Biochemist: How does the starting design sit on its target, the PhnG subunit of alpha-D-ribose 1-methylphosphonate 5-triphosphate synthase?

The target is: MHDLIQSRPAPHTERQHWIGVLARARRSELQPHEDALRDVEYQLIRAPEIGMTLVRGRMGGNGAPFNVGEMSVTRCVVRLADGRTGYSYLAGRDKVHAELAALADAHLQGTQQRHWLDQVITPLAQAQAERRALKEADTAATKVEFFTLVRGEN

The 91-residue minibinder is: MATVSVRLLPDGSVIVTVDDDDDEVEVAVSPDNFVWGEPDSDGYFLVIPIALDADDDDIYTVWLDVSPDGRSLRASAISPDGDRLRVRRLR

A model of the two together, with the target as the first chain:
């Protein structure tokens, strides 16, 4: 049974990007913006809540374990006084992180979008790209040196 | 290039699979863990973070738009680099 490839219409493309950036962000990267993010009248439509998802997987043939388990997720929904609704769904158990991410999503839907993109989203995306580039370089180096230097960090 | 598949089960759970070369991760999200937003009043969405390893360095995000009656599902996925990925609905 096969379905066609589905995608969300264009109006949501930028929001999908920043929600993804916020989901990949670290709490420490959002923390400097907490005061500004909370400087608005808002209510918690869904207070930060921790839930569980089932995770199964198989790592490659390099002896990686077969992953079976549960992963904590934290989710939050906020609504600003003007009706904008912000959403977060994050891996882990950090409720403050989830609330800040939801607030950021709400702020990004308003007239100060450019400000929040420039001050929060772009720097987060840059940091994420740098971490990925370092991880890819480490992976390539590990593969090349696997037979000569066996000091597994992971 | 990662392959993303989505499967909606009869009990309302969503199965998301990310298959990247030698690695495969399957995440099952029950309806109890859904967070429903109403940006356009006619539907709900869920963004599911999926990490291929425990360190969360490479997180895929899967965006699901589900109609209130659960009959319409639209999905998209974004790689850790921000690239849009194809999503295949199974069944």
């Amino acid at each position: 049974m096969h379905d066609l490839i589905q995608s969300r219409p264009a109006p949501h493309t930028e929001r999908q990007h920043w929600i993804g950036v916020l989901a990949r962000a670290r709490r420490s990267e959002l923390q400097p913006h907490e005061d500004a993010l909370r400087d608005v009248e808002y209510q918690l439509i869904r207070a930060p809540e921790i839930g569980m998802t089932l995770v199964r997987g198989r790592m490659g043939g390099n002896g990686a374990p077969f992953n079976v388990g549960e992963m904590s997720v934290t989710r939050c929904v906020v609504r600003l006084a003007d009706g904008r609704t912000g959403y977060s769904y994050l891996a882990g158990r950090d409720k403050v992180h989830a609330e800040l991410a939801a607030l950021a999503d709400a702020h990004l839907q308003g007239t100060q979008q450019r400000h929040w993109l420039d001050q929060v989203i772009t720097p987060l995306a840059q940091a994420q790209a740098e971490r990925r580039a370092l991880k890819e370089a480490d992976t390539a180096a590990t593969k090349v040196e696997f037979f000569t230097l066996v000091r597994g960090e992971n | 290039m990662a392959t993303v598949s989505v499967r909606l089960l009869p009990d309302g759970s969503v199965i998301v699979t990310v298959d990247d070369d030698d690695d495969e991760v399957e995440v099952a999200v029950s309806p109890d863990n859904f967070v429903w937003g109403e940006p356009d009043s006619d539907g709900y969405f869920l963004v599911i973070p999926i990490a291929l390893d425990a360190d969360d360095d490479d997180i895929y995000t899967v965006w699901l738009d589900v109609s209130p009656d659960g009959r319409s599902l639209r999905a998209s996925a974004i790689s850790p680099d921000g690239d849009r990925l194809r999503v295949r609905r199974l069944r």

Structural biologist: The structures and binding effects here are all computed predictions, not measurements. The binder's third strand pairs backbone to backbone with target Leu54, Arg56 and Arg58. Its fourth lies against target Tyr87 and Tyr89, its fifth and sixth meet the target helix around Gln16, and acidic loops reach target Arg132 and Lys135.

Biochemist: What does A28E+V47S do?

Structural biologist: This mutant is expected to be a weaker binder. Binder Ala28 pairs with target Leu54, while binder Val47 rests against target Ile19 and Tyr87. The mutant cannot be placed reliably, so neither swap can be singled out.

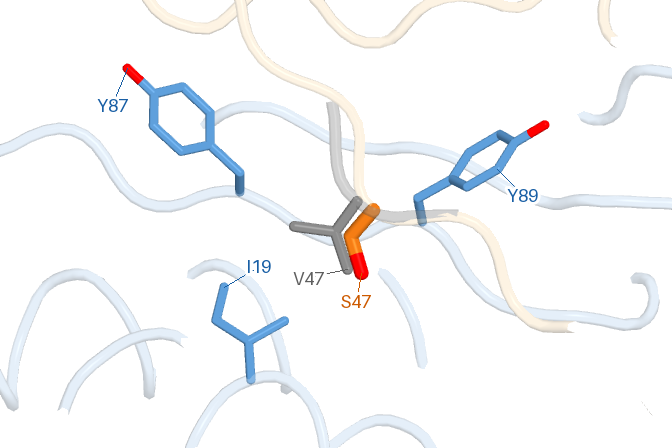
V47S with target Ile19, Tyr87 and Tyr89, showing the old side chain in gray, the new in orange and the target in blue. In every panel, a dashed line is a polar contact in that particular model; some don't hold up in repeat predictions, and the text doesn't count them.

Biochemist: And R89L?

Structural biologist: Predicted binding is essentially unchanged, and the start remains the current lead. Binder Arg89, in strand seven, forms a backbone hydrogen bond with target Asp3. Leucine finds no lasting partner, suggesting that contact is dispensable.

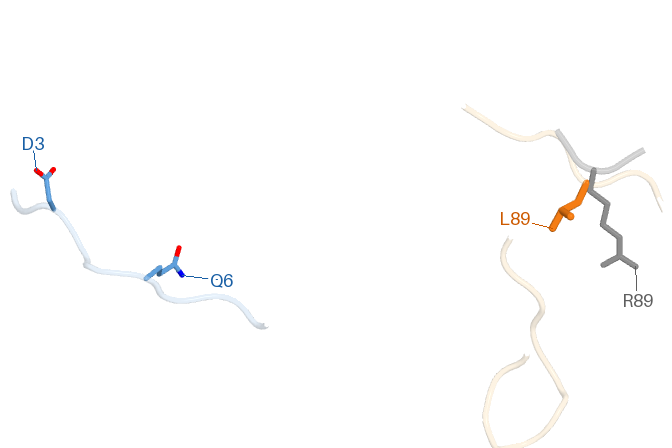
R89L beside target Asp3 and Gln6.

Biochemist: What about D23P+V29Q+D58H+D65F?

Structural biologist: Expect a far weaker binder, with no dependable placement. Binder Asp58 forms salt bridges with target Arg132 and Lys135, which mostly neutral histidine would struggle to keep. Proline might also distort strand three.

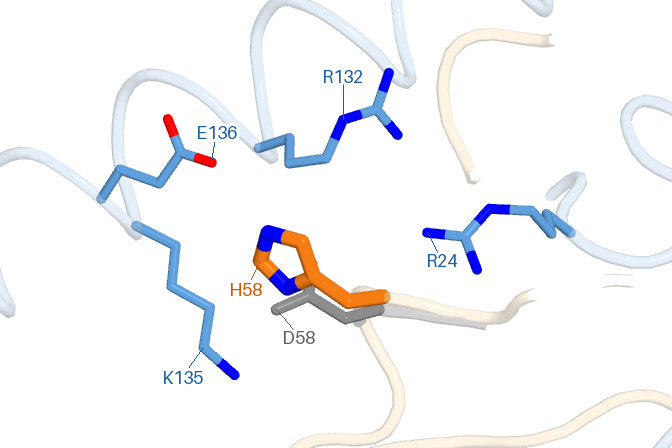
D58H among target Arg24, Arg132, Lys135 and Glu136.

Biochemist: How does D23E+E24L+V47R+V87I fare?

Structural biologist: It too is expected to be far weaker. Its contacts are uncertain, but leucine removes an acid beside target Arg58, and arginine may be too bulky for the space by target Ile19 and Tyr87.

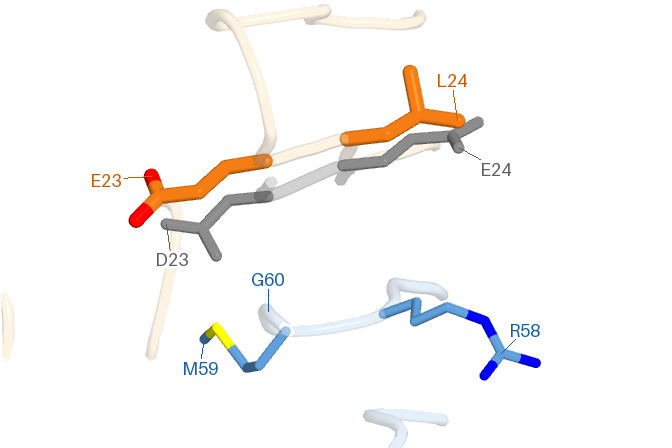
E24L and D23E, overlaid on the earlier pose, with target Arg58, Met59 and Gly60.

Biochemist: And R91Y alone?

Structural biologist: A weaker binder is expected. The binder's terminal Arg91 only grazes target Met1, and the mutant has no clear placement, so the contacts don't explain this.

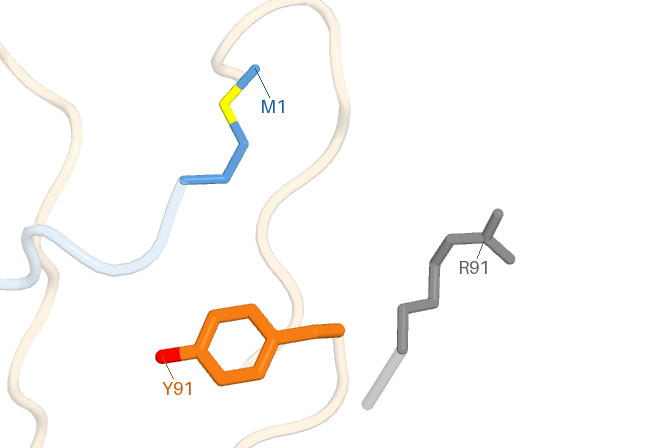
R91Y near target Met1.

Biochemist: What happens with D32N+R74Y?

Structural biologist: The prediction is a weaker binder, of uncertain pose. Binder Asp32, in a loop, bonds to target Arg75 through its backbone, while binder Arg74 has no stable partner. Losing negative charge near that target arginine might matter.

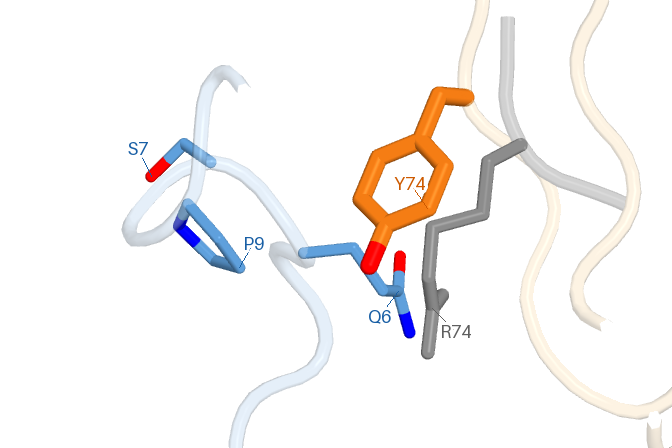
R74Y with target Gln6, Ser7 and Pro9.

Biochemist: And A28R+V47D+W63Q+L73V?

Structural biologist: That is expected to be a much weaker binder. Binder Val47 and Trp63 both cover target Ile19, and the tryptophan also meets target Arg15 and Gln16. Polar replacements could strip that cover, though no trustworthy pose shows it.

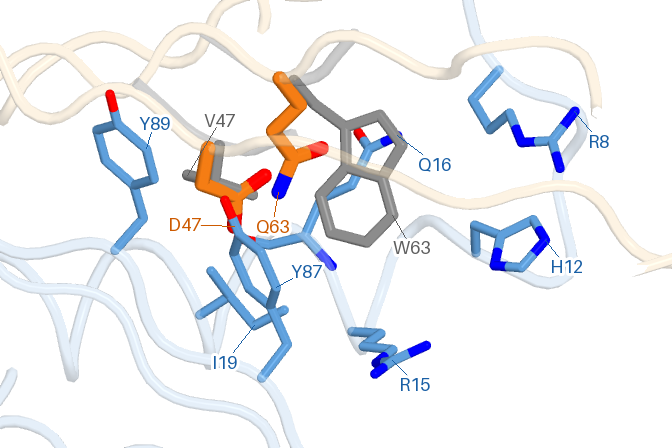
V47D and W63Q, overlaid on the earlier pose, with target Arg8, His12, Arg15, Gln16, Ile19, Tyr87 and Tyr89.

Biochemist: What of N33I+L46F?

Structural biologist: Expected binding is far weaker, and the pose is unresolved. Binder Asn33 hydrogen-bonds to the backbone of target Met52, which isoleucine's side chain cannot do. Phenylalanine may also crowd target Tyr89, where binder Leu46 rests.

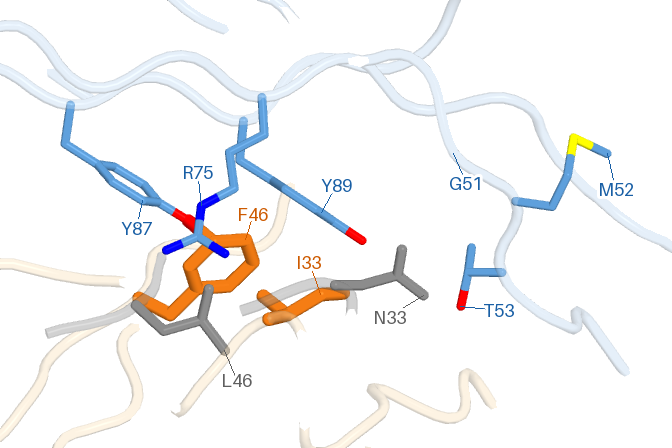
N33I and L46F with target Gly51, Met52, Thr53, Arg75, Tyr87 and Tyr89.

Biochemist: How about D22L+E24I+E26R+V27Y?

Structural biologist: It is expected to be weaker. These swaps remove acids along the binder's pairing edge and put arginine opposite target Arg56. Repulsion is plausible, but the new contacts are unknown.

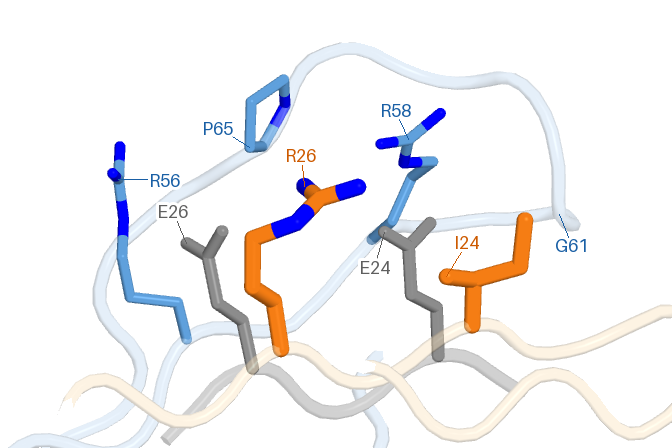
E24I and E26R with target Arg56, Arg58, Gly61 and Pro65.

Biochemist: And V29S?

Structural biologist: Again, expect a weaker binder. Binder Val29, in strand three, leans on target Thr53. Serine offers less nonpolar surface, a possible cause, although its placement is unsure.

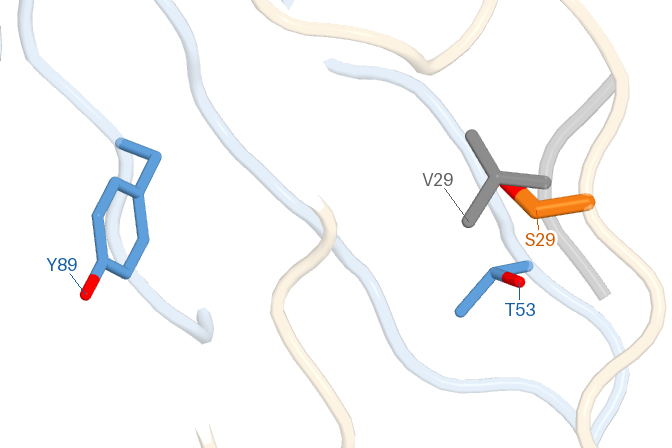
V29S near target Thr53 and Tyr89.

Biochemist: What does V35P do?

Structural biologist: It weakens predicted binding and leaves the pose doubtful. Binder Val35 nestles against target Arg75, Val77 and Tyr87. Proline restricts the backbone and may bend this loop away.

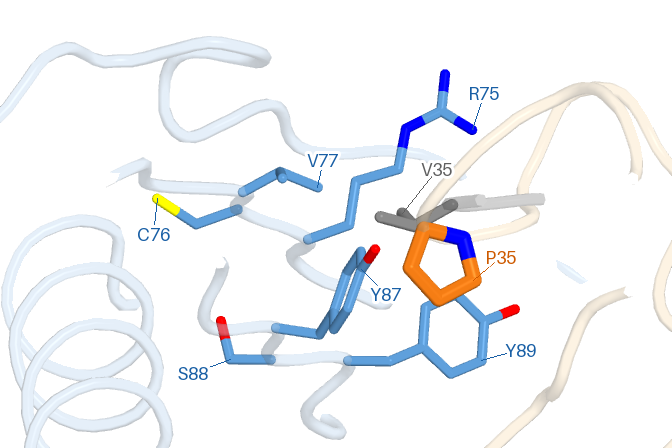
V35P with target Arg75, Cys76, Val77, Tyr87, Ser88 and Tyr89.

Biochemist: And P80A?

Structural biologist: This is also expected to be weaker, so the start is still the current lead. Binder Pro80 lies against target Arg132. Alanine may loosen the loop or shrink that contact; the model is too uncertain to tell.

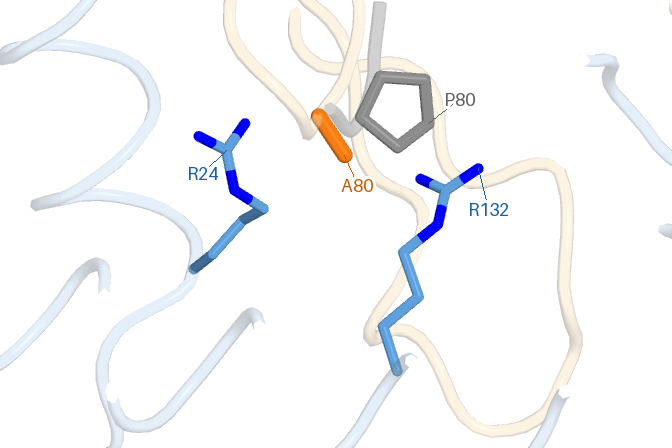
P80A beside target Arg24 and Arg132.

Biochemist: What about D23E+V35E+I59Q+I78Y?

Structural biologist: This mutant is expected to be a stronger binder and becomes the current lead. Binder Glu35 keeps valine's contact with target Val77 and Tyr87 and adds a salt bridge to target Arg46. Binder Gln59 stays against target Arg24 and gains a hydrogen bond to the backbone of target Ala23. Binder Tyr78 hydrogen-bonds to target Gln16, where isoleucine only rested, while binder Glu23 merely brushes target Arg58. Polar partners seem to suit these sites, but the pose shifts and no swap is isolated.

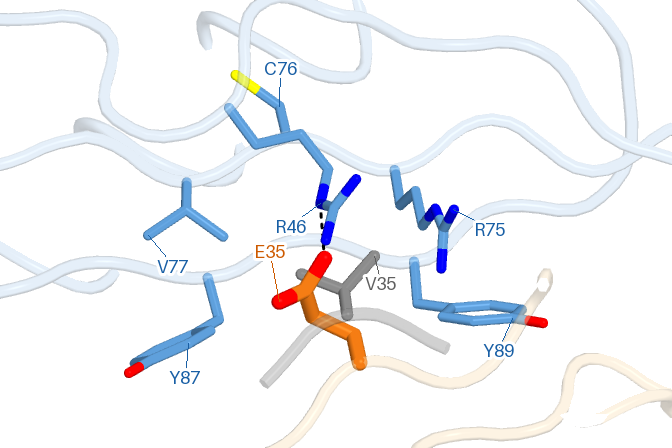
V35E with target Arg46, Arg75, Cys76, Val77, Tyr87 and Tyr89.

Biochemist: On that lead, what does V25I+V27A+D32P+P49N do?

Structural biologist: A far weaker binder is expected, without a reliable pose. Binder Pro49 fits against target Tyr89, Leu90 and Ala91, a largely nonpolar patch that asparagine may suit poorly. The new binder Pro32 could also disturb the backbone bond to target Arg75.

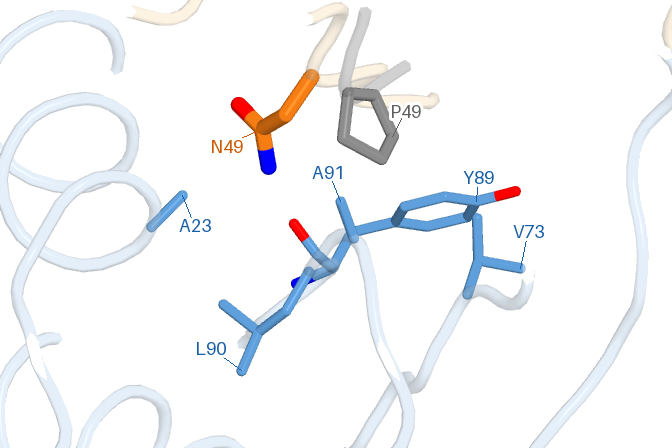
P49N, overlaid on the earlier pose, with target Ala23, Val73, Tyr89, Leu90 and Ala91.

Biochemist: And L46V+S76T?

Structural biologist: Expect a stronger binder, so both swaps join the current lead. Binder Val46 keeps leucine's contact with target Tyr89, which binder Ile48 now also meets. Binder Thr76 settles against target Gln16, which serine hardly reached. Both new residues are beta-branched and may steady their strands.

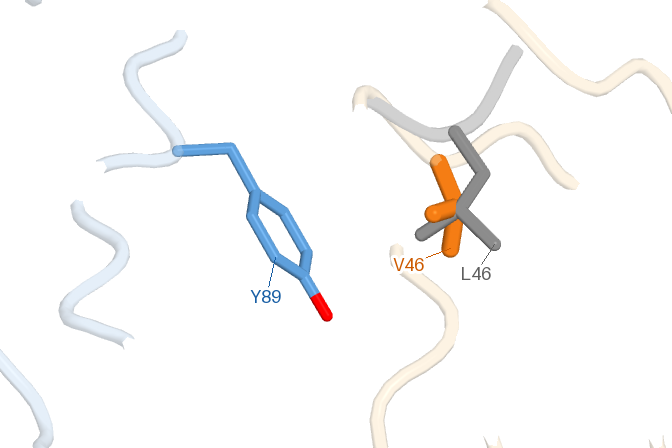
L46V beside target Tyr89.

Biochemist: What does V47S do by itself here?

Structural biologist: It is expected to give a stronger binder and is kept. Binder Val47 touched target Ile19; in a shifted pose, serine lies against target Tyr87 and restores a backbone hydrogen bond to it that the starting design had. The smaller side chain may allow a closer approach. The earlier loss with A28E+V47S could therefore reflect A28E or the different background.

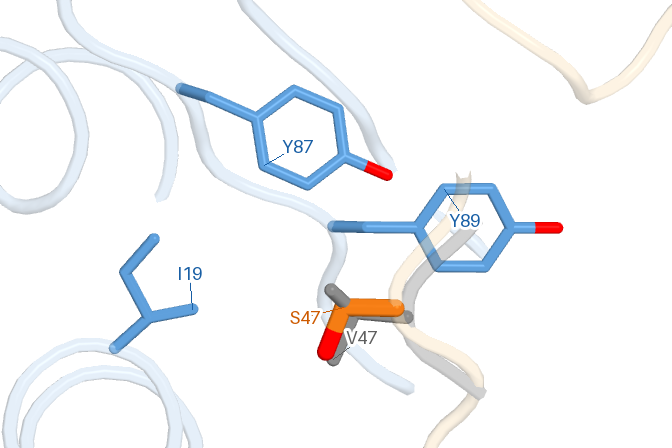
V47S with target Ile19, Tyr87 and Tyr89.

Biochemist: How about F45H+T61S?

Structural biologist: That mutant is expected to be much weaker. Binder His45 still meets target Tyr87, and binder Ser61, like threonine, only skims target Gly20 and Arg24. However, the pose moves and binder Ser47 loses its bond to target Tyr87, which may contribute.

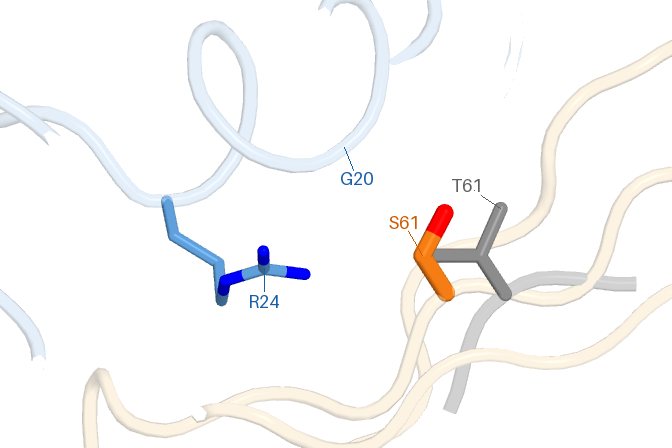
T61S near target Gly20 and Arg24.

Biochemist: And N33I+I48F+Y78Q+D81E?

Structural biologist: The prediction is a far weaker binder. In a shifted pose, binder Ile33 and Phe48 still touch target Tyr89, but binder Asn33's hydrogen bonds to target Arg75 and Tyr89 are gone. Binder Gln78 scarcely reaches target Gln16, and binder Glu81 contacts target Arg132 without aspartate's salt bridge. Any of these losses could matter.

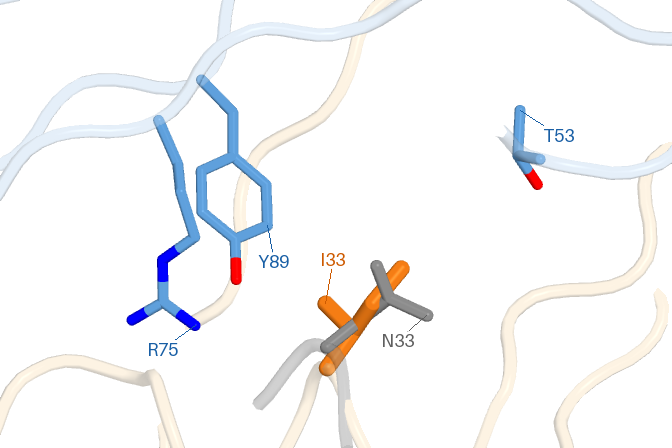
N33I with target Thr53, Arg75 and Tyr89.

Biochemist: Which design comes out best overall?

Structural biologist: The one carrying D23E+V35E+L46V+V47S+I59Q+S76T+I78Y, which is expected to be a far stronger binder than the start and has a confidently modelled interface.

Its sequence is: MATVSVRLLPDGSVIVTVDDDDEEVEVAVSPDNFEWGEPDSDGYFVSIPIALDADDDDQYTVWLDVSPDGRSLRATAYSPDGDRLRVRRLR

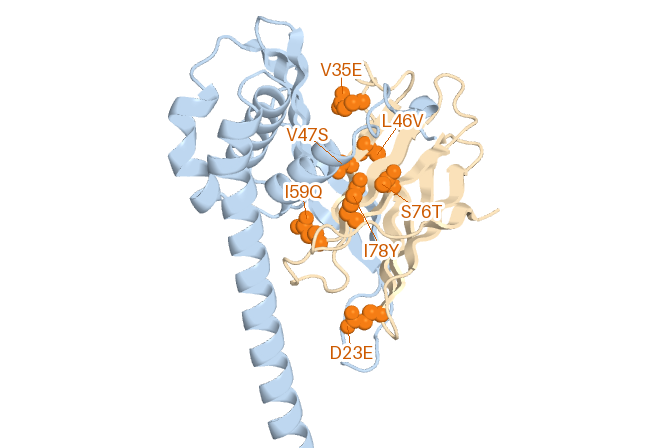
The final complex, with the target pale blue, the binder pale orange and side chains differing from the start as orange spheres.

Biochemist: So what does this target want from a binder?

Structural biologist: The predictions favor an edge strand in which binder Glu24, Glu26 and Ala28 pair with target Arg58, Arg56 and Leu54, the glutamates adding salt bridges. They also favor acids facing other basic residues: binder Glu35 at target Arg46 and Arg75, and binder Asp56, Asp57 and Asp81 at target Lys135, Arg26 and Arg132, respectively.

Around target Tyr87 and Tyr89, the preferred binder has nonpolar Phe45, Val46, Ile48 and Pro49, a small Ser47 and a hydrogen-bonding Asn33. Along the target helix, it offers aromatic Trp63 and Tyr78 and polar Gln59.

The predictions disfavor serine at binder position 29, proline at 35, alanine at 80 and tyrosine at 91, each tried alone on the start. Less certainly, since these swaps came in groups, they argue against removing interface acids, putting a charge at 47, or replacing binder Asn33, Phe45, Pro49 or Trp63.